Q: One phenylalanine, late in the target's chain, is the landmark of this binding site. The target is a transcriptional regulator of the XRE family from Dyadobacter, and the stretch shown may be only one of its domains.
Target sequence: MGLAIWGFQKAAKFVKSLKNKHTMTDFGSNFRKLREWAGLSQEALGASLNVSASVINRIENNKRRLDIQILQNLANALQLDVALVVAVMFKGKSALPKQRAEKALPVPA
The binder is a 74-residue minibinder, and the first working design is this one.
Starting binder sequence: QSSSSSSRRRIIKIILLTALEDSAPEFKDEEDFIEYFREYLYQFNINFSPDELRRFLRENPELRRAFEEALRRR

In silico complex, binder last:
Amino acid sequence: MGLAIWGFQKAAKFVKSLKNKHTMTDFGSNFRKLREWAGLSQEALGASLNVSASVINRIENNKRRLDIQILQNLANALQLDVALVVAVMFKGKSALPKQRAEKALPVPA
Amino acid sequence: QSSSSSSRRRIIKIILLTALEDSAPEFKDEEDFIEYFREYLYQFNINFSPDELRRFLRENPELRRAFEEALRRR
Repeated sequence: MGLAIWGFQKAAKFVKSLKNKHTMTDFGSNFRKLREWAGLSQEALGASLNVSASVINRIENNKRRLDIQILQNLANALQLDVALVVAVMFKGKSALPKQRAEKALPVPA
Repeated sequence: QSSSSSSRRRIIKIILLTALEDSAPEFKDEEDFIEYFREYLYQFNINFSPDELRRFLRENPELRRAFEEALRRR
């Protein structure tokens, strides 16, 4: 099967273009900012997402990719619209409401 | 939880719209644009082929409009 070779060549060009422009958006740093805004430790967030604190730490240090399930679970745990969660992953604190972290979490649960 | 096909597609749409709003438009052509957004999807562990992404854009009018507007800026 040679079809993977075609995609590989185009993917390699694409990755090179992104690296020249800037490293990919720092999703890990923005994930950390959302967690800190929510007032949660890595351990507490991990418990809410049913993953270890180590998984949270690896996501925040860009050593593990995000995925749709983590985004959905994060939105549910923080009782936020998933669109806001995604916006934070791209834009960081500029996407966050000005409200305090504890205001968003303890009451809806 | 709600990880149904509908929820998954909604999140993919949100990712692409957000990336379009936040991207620096340095695309030479449509192929370059498609590959750029396939990389963002890959960062969320989503592996679309170029044709799957083109179909997804066609199926989502809001995305299709935003896509066309971004290409006009090149």
What does that phenylalanine do?

A: It is the target's F90, and it offers a broad aromatic face. In the starting model, the binder's helix 1 reaches it through I15, T18, A19 and D22, and helix 2 through Y40 and F44. Around it lies a greasy surface made by the target's F27, L71, V86 and I68, with charged or polar residues such as D81, K91 and R65 nearby. The structures are computed, not measured, and so are the outcomes: each effect reported here rests on how a structure prediction model scores the interface.

Q: The first trial is Y36F. Y36 is on the binder's helix 2, against the target's F14 and L18. What does removing its hydroxyl do?

A: Predicted binding is essentially unchanged, so the working design stays as it is. The pose shifts, and F36 keeps no lasting contact with the target. Contacts with F14 and L18 probably contribute little here.

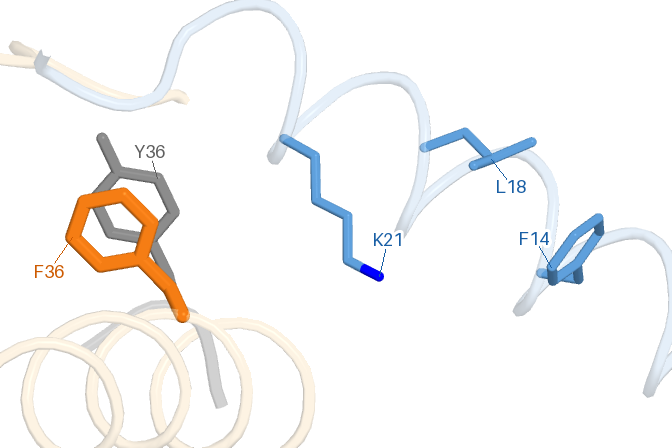
Close-up of Y36F near the target's F14, L18 and K21, with the old side chain in gray, the new one in orange and the target's residues in blue. In every panel, a dashed line is a polar contact in that particular model; the text follows the consensus of the predictions, so the two can differ.

Q: Next is I14W. I14, on helix 1, rests against the target's A83 and V86. How does a much larger aromatic fare there?

A: Computed binding goes down, and I14 is kept. W14 still meets A83 but no longer V86, and elsewhere the binder's R10 loses its salt bridge with the target's D81. Tryptophan is probably too bulky for this spot.

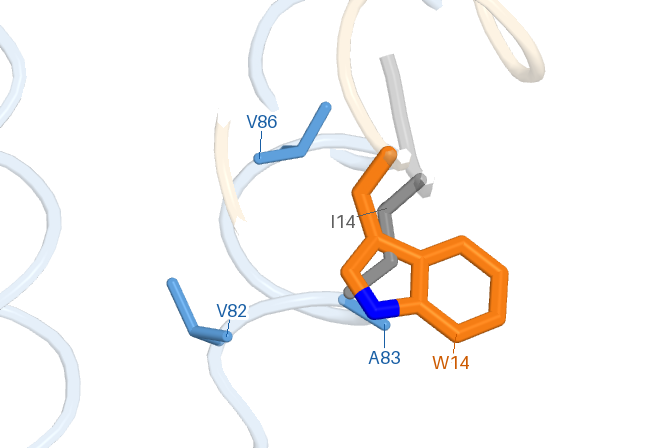
Close-up of I14W beside the target's V82, A83 and V86.

Q: The neighbouring edit is I15W. I15 sits against the target's V86 and F90. Does more aromatic surface help beside a phenylalanine?

A: By the score, the edit is far inferior, so I15 remains. W15 actually touches more of the target, adding F27, L71 and M89 to V86 and F90. But the pose shifts, R8 and I12 both lose I68, and Y40 loses F90. The likely reason is size: the large ring gains its contacts at the expense of others.

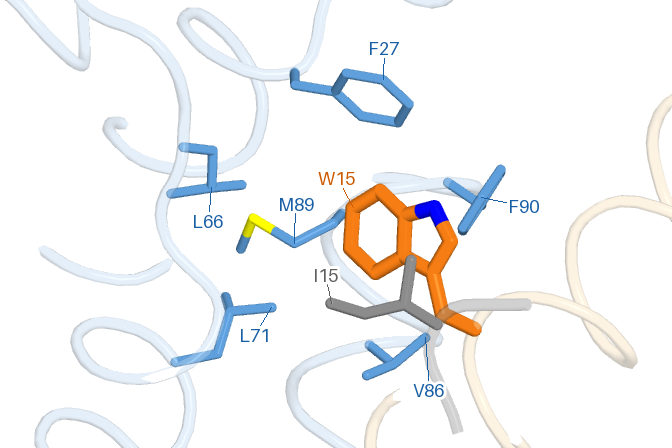
Close-up of I15W among the target's F27, L66, L71, V86, M89 and F90.

Q: Now a charge reversal, E21K. E21, towards the end of helix 1, forms a salt bridge with the target's K91. What follows?

A: The modelled interface scores about the same, and the edit is not carried forward. K21 has no stable partner on the target, as expected when one positive charge faces another. The lost salt bridge seems to matter little to the prediction.

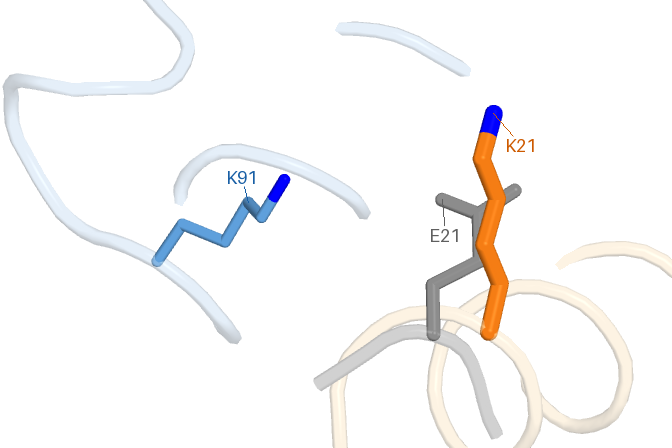
Close-up of E21K facing the target's K91.

Q: Then E35Q, at the start of helix 2. E35 only grazes the target's F14. Does losing its charge matter?

A: No real change is predicted, and E35 stays. The pose moves and Q35 makes no durable contact. With so little touching the target before or after, a flat result is unsurprising.

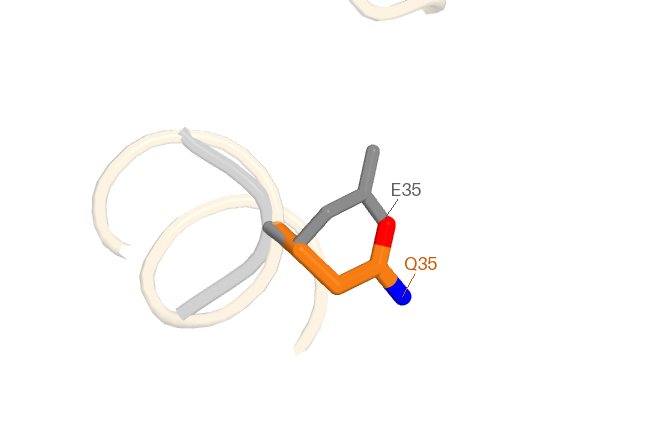
Close-up of E35Q, with the old binder laid onto the new pose; no target residue is close enough to be drawn.

Q: S2D is at the other end of the binder, at the start of helix 1. The backbone of S2 hydrogen-bonds to the target's Q72. What does an acidic side chain do there?

A: It leaves expected affinity roughly where it was, so the working design keeps S2. The hydrogen bond to Q72 is gone and D2 finds no steady replacement. That bond is probably a minor contributor.

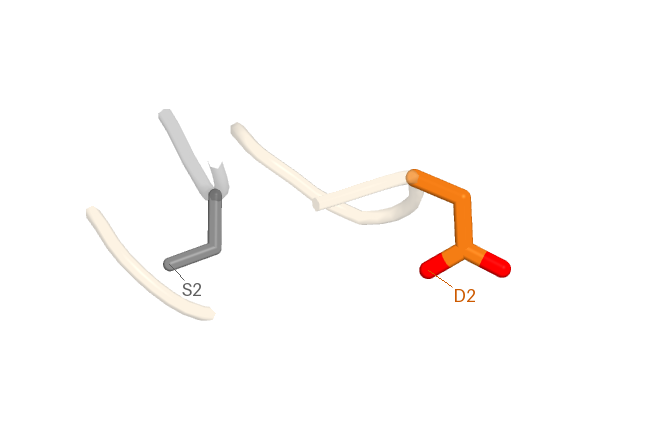
Close-up of S2D, with the old binder laid onto the new pose; no target residue is close enough to be drawn.

Q: R8K comes next. R8, on helix 1, lies along the target's I68. Can lysine stand in for arginine?

A: It can, as far as the score tells: predicted binding is level, and R8 is retained. K8 also lies against I68. Both side chains are long and positively charged, which may be why they are interchangeable.

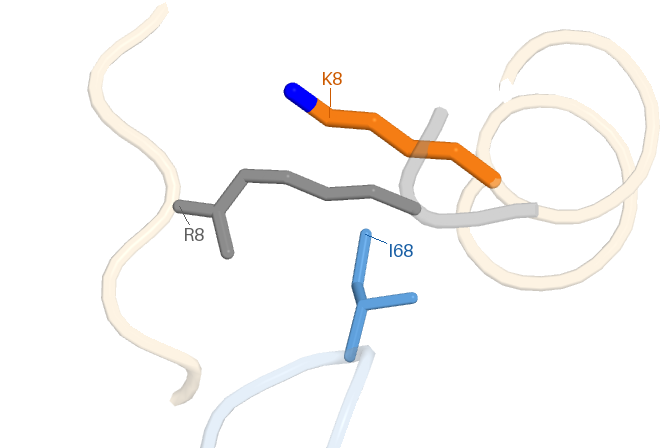
Close-up of R8K against the target's I68.

Q: R8S goes further at the same position, replacing the long charged side chain that covers I68 with a small polar one. What then?

A: The modelled interface neither improves nor deteriorates noticeably, and R8 stays. S8 still touches I68. Taken with the lysine result, this suggests that neither length nor charge is critical at position 8.

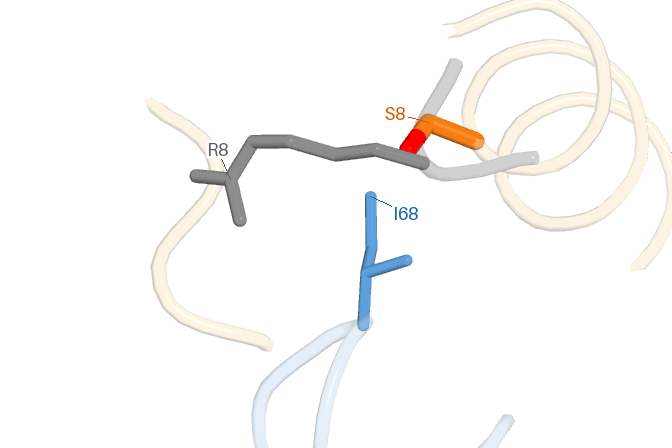
Close-up of R8S against the target's I68.

Q: The next trial is E39I. E39, on helix 2, leans on the target's L18. Is a greasy residue a better match for leucine?

A: Not measurably in the model: the two designs rank about equal, and E39 is kept. I39 merely skims L18. A hydrophobic side chain can only gain from a greasy neighbour it presses against, which probably explains the lack of benefit.

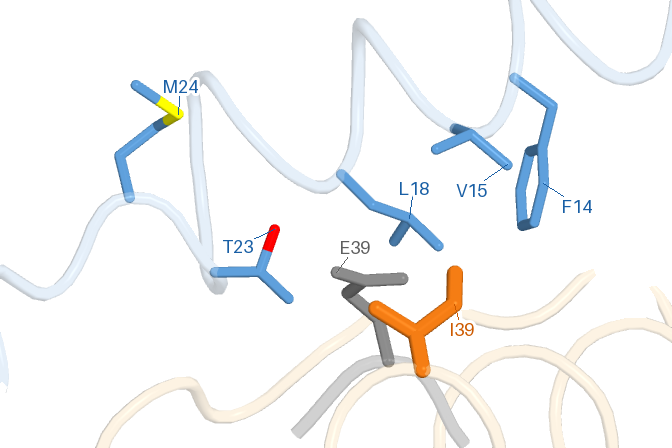
Close-up of E39I near the target's F14, V15, L18, T23 and M24.

Q: I15L returns to the residue between V86 and F90. Leucine is as greasy as isoleucine and much the same size, but branched differently. Is the swap harmless?

A: The modelled interface deteriorates badly, and I15 stays. In a shifted pose, L15 keeps V86 but loses F90. Since tryptophan also fails here, the site probably depends on side-chain shape as well as greasiness.

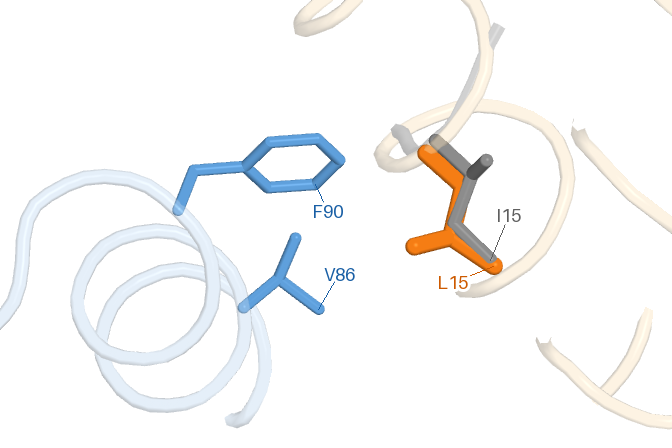
Close-up of I15L near the target's V86 and F90, with the old binder laid onto the new pose.

Q: T18N is one helical turn further along. T18 touches the target's V86 and F90. What does a more polar side chain do beside them?

A: Predicted binding is improved, and N18 is carried forward into the working design. The pose shifts, yet N18 meets the same two residues, V86 and F90. The contacts therefore don't explain the gain.

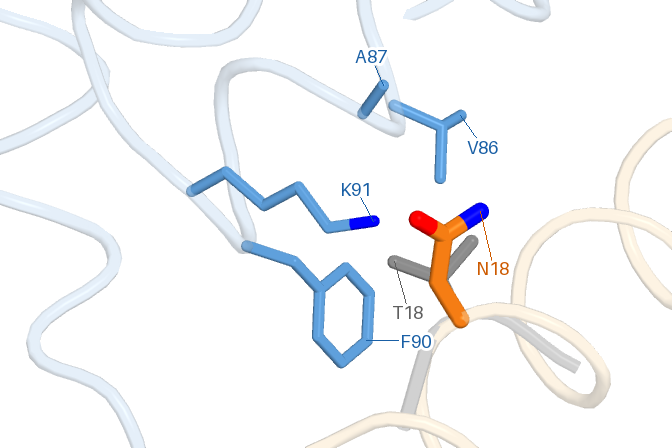
Close-up of T18N near the target's V86, A87, F90 and K91.

Q: With N18 in place, I14V trims the isoleucine that sits on A83 and V86. Does the smaller side chain suffice?

A: The score barely registers it, so I14 remains. V14 holds on to both A83 and V86, although the pose shifts and N18 loses V86. Valine is greasy and only slightly smaller, so it plausibly fills the same role.

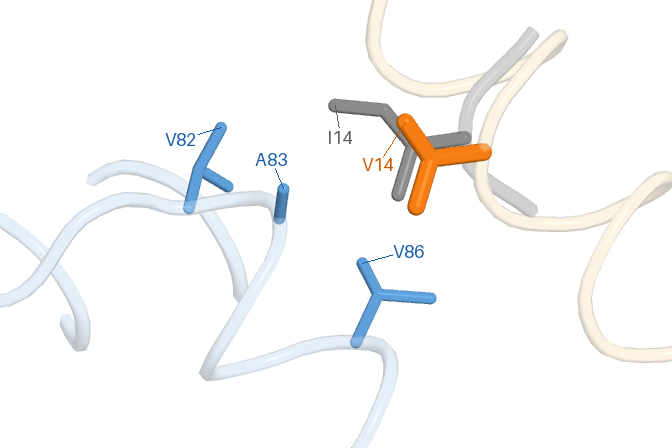
Close-up of I14V beside the target's V82, A83 and V86.

Q: F44A cuts back a large aromatic on helix 2. F44 is in contact with the target's F27, L66, L71 and F90. How much rests on it?

A: A great deal, according to the model: the edit is expected to reduce affinity sharply, and F44 is kept. A44 makes only slight contact with L66, D67, I68 and F90. The pose also shifts, with N18 losing V86, A19 losing F90 and Y40 losing F27. Alanine is probably too small to fill the space the ring occupied.

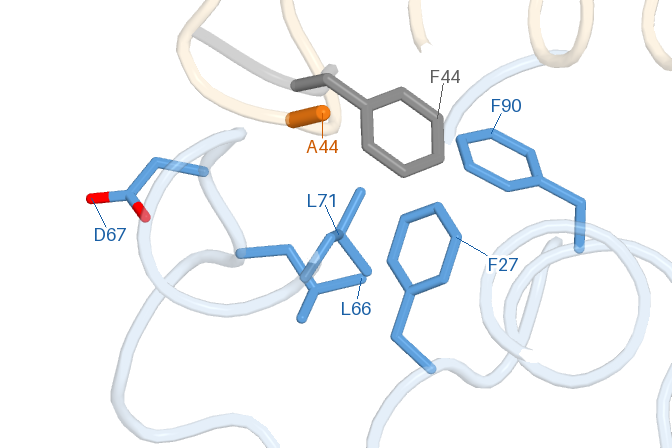
Close-up of F44A among the target's F27, L66, D67, L71 and F90.

Q: E39Q revisits position 39. In the current working design, E39 just brushes the target's V15 and M24. Does neutralising it change anything?

A: Computed binding holds steady, and E39 stays. Q39 has similarly faint contact with L18 and M24, while I11 loses Q72 as the pose shifts. Charge at position 39 appears to count for little.

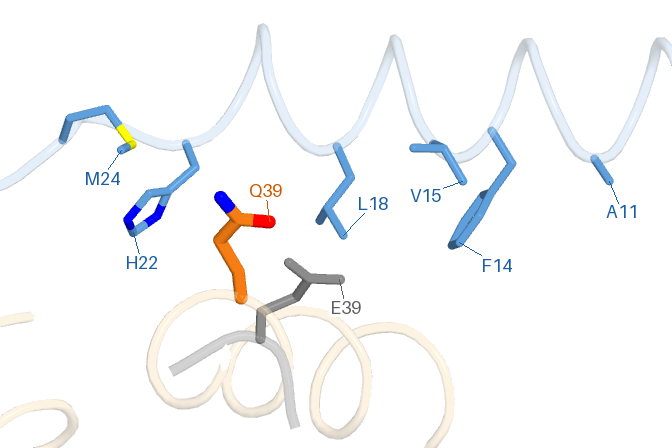
Close-up of E39Q near the target's A11, F14, V15, L18, H22 and M24.

Q: S3E puts a negative charge near the start of helix 1, where S3 lightly touches the target's Q69. What is its effect?

A: Nothing the score can clearly separate from the working design, which keeps S3. The pose shifts and E3 has no consistent contact with the target. Position 3 probably sits too far out to contribute much.

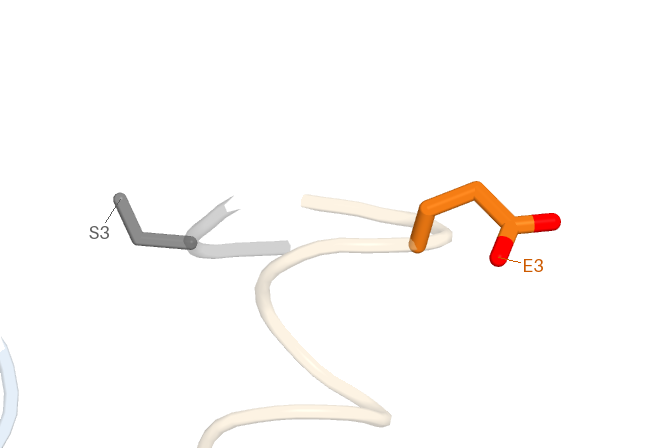
Close-up of S3E, with the old binder laid onto the new pose; no target residue is close enough to be drawn.

Q: E39I is tried once more, now alongside N18. E39 starts from its faint touch on V15 and M24. Does the new background alter the answer?

A: It does not: the designs are on a par, and E39 is retained. This time I39 settles against F14 and L18 in a shifted pose. Even real greasy contact brings no predicted gain, so this patch is probably peripheral.

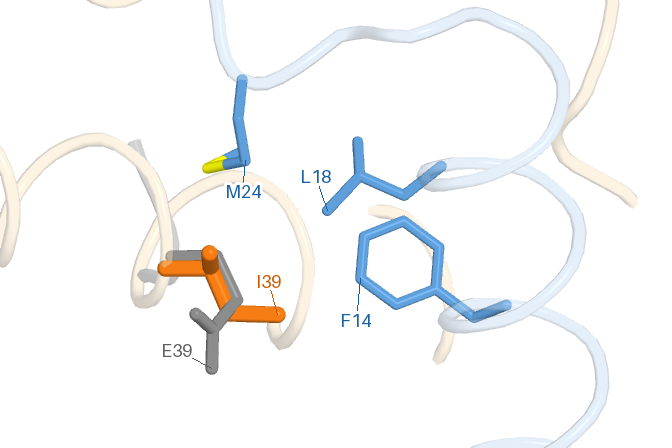
Close-up of E39I near the target's F14, L18 and M24, with the old binder laid onto the new pose.

Q: Y40I replaces a helix 2 tyrosine that touches the target's M24, F27 and F90. What happens when the ring goes?

A: The edit is superior by the score, and I40 joins N18 in the working design. The pose shifts, and I40 keeps F90 while giving up M24 and F27. Perhaps a compact, fully greasy side chain suits F90 better than one with a polar hydroxyl, though the contacts alone don't prove it.

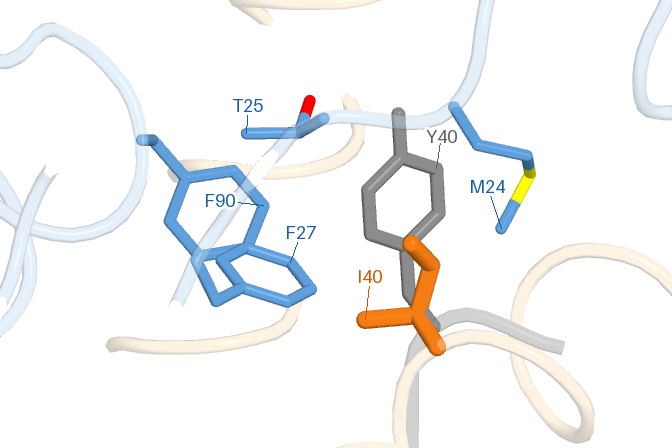
Close-up of Y40I near the target's M24, T25, F27 and F90.

Q: Where does that leave the design?

A: The best design overall carries T18N and Y40I, and its modelled interface is better than the starting one.
Final binder sequence: QSSSSSSRRRIIKIILLNALEDSAPEFKDEEDFIEYFREILYQFNINFSPDELRRFLRENPELRRAFEEALRRR
I15, N18, A19, D22, I40 and F44 all meet the target's F90, while R10 and E21 form salt bridges with D81 and K91.

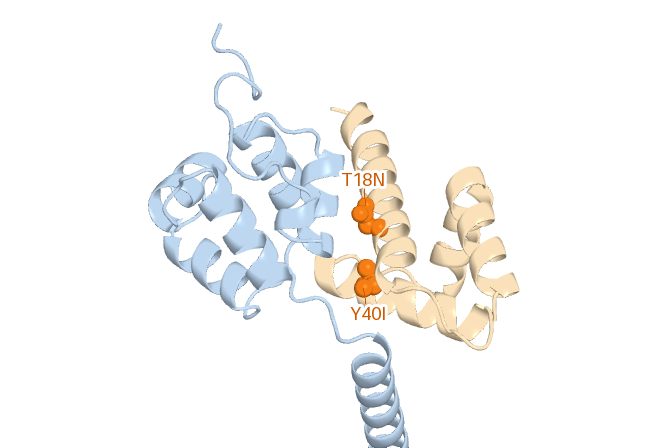
The whole final complex, with the target in pale blue, the binder in pale orange and the side chains that differ from the start as orange spheres.

Q: So what does this target want from a binder?

A: The predictions favor a greasy core fitted closely around F90. Position 15 carries much of it and wants isoleucine: both leucine and tryptophan cost heavily. Position 44 wants a large aromatic that reaches F27, L66, L71 and F90, and alanine is far too small. Position 14 accepts isoleucine or valine against A83 and V86, but not tryptophan.

Beside that core, asparagine is favored over threonine at 18, for reasons the contacts don't show, and isoleucine over tyrosine at 40, tested only with N18 present. The rim is forgiving: positions 2, 3, 8, 21, 35, 36 and 39 all took their edits with little predicted change, even where a salt bridge or hydrogen bond was lost. The R10 salt bridge with D81 disappeared only alongside I14W, so its own worth is unknown.

What to avoid is extra bulk at 14 or 15, and lost bulk at 44. More contacts are no guarantee either, since I15W gained several and still scored far worse.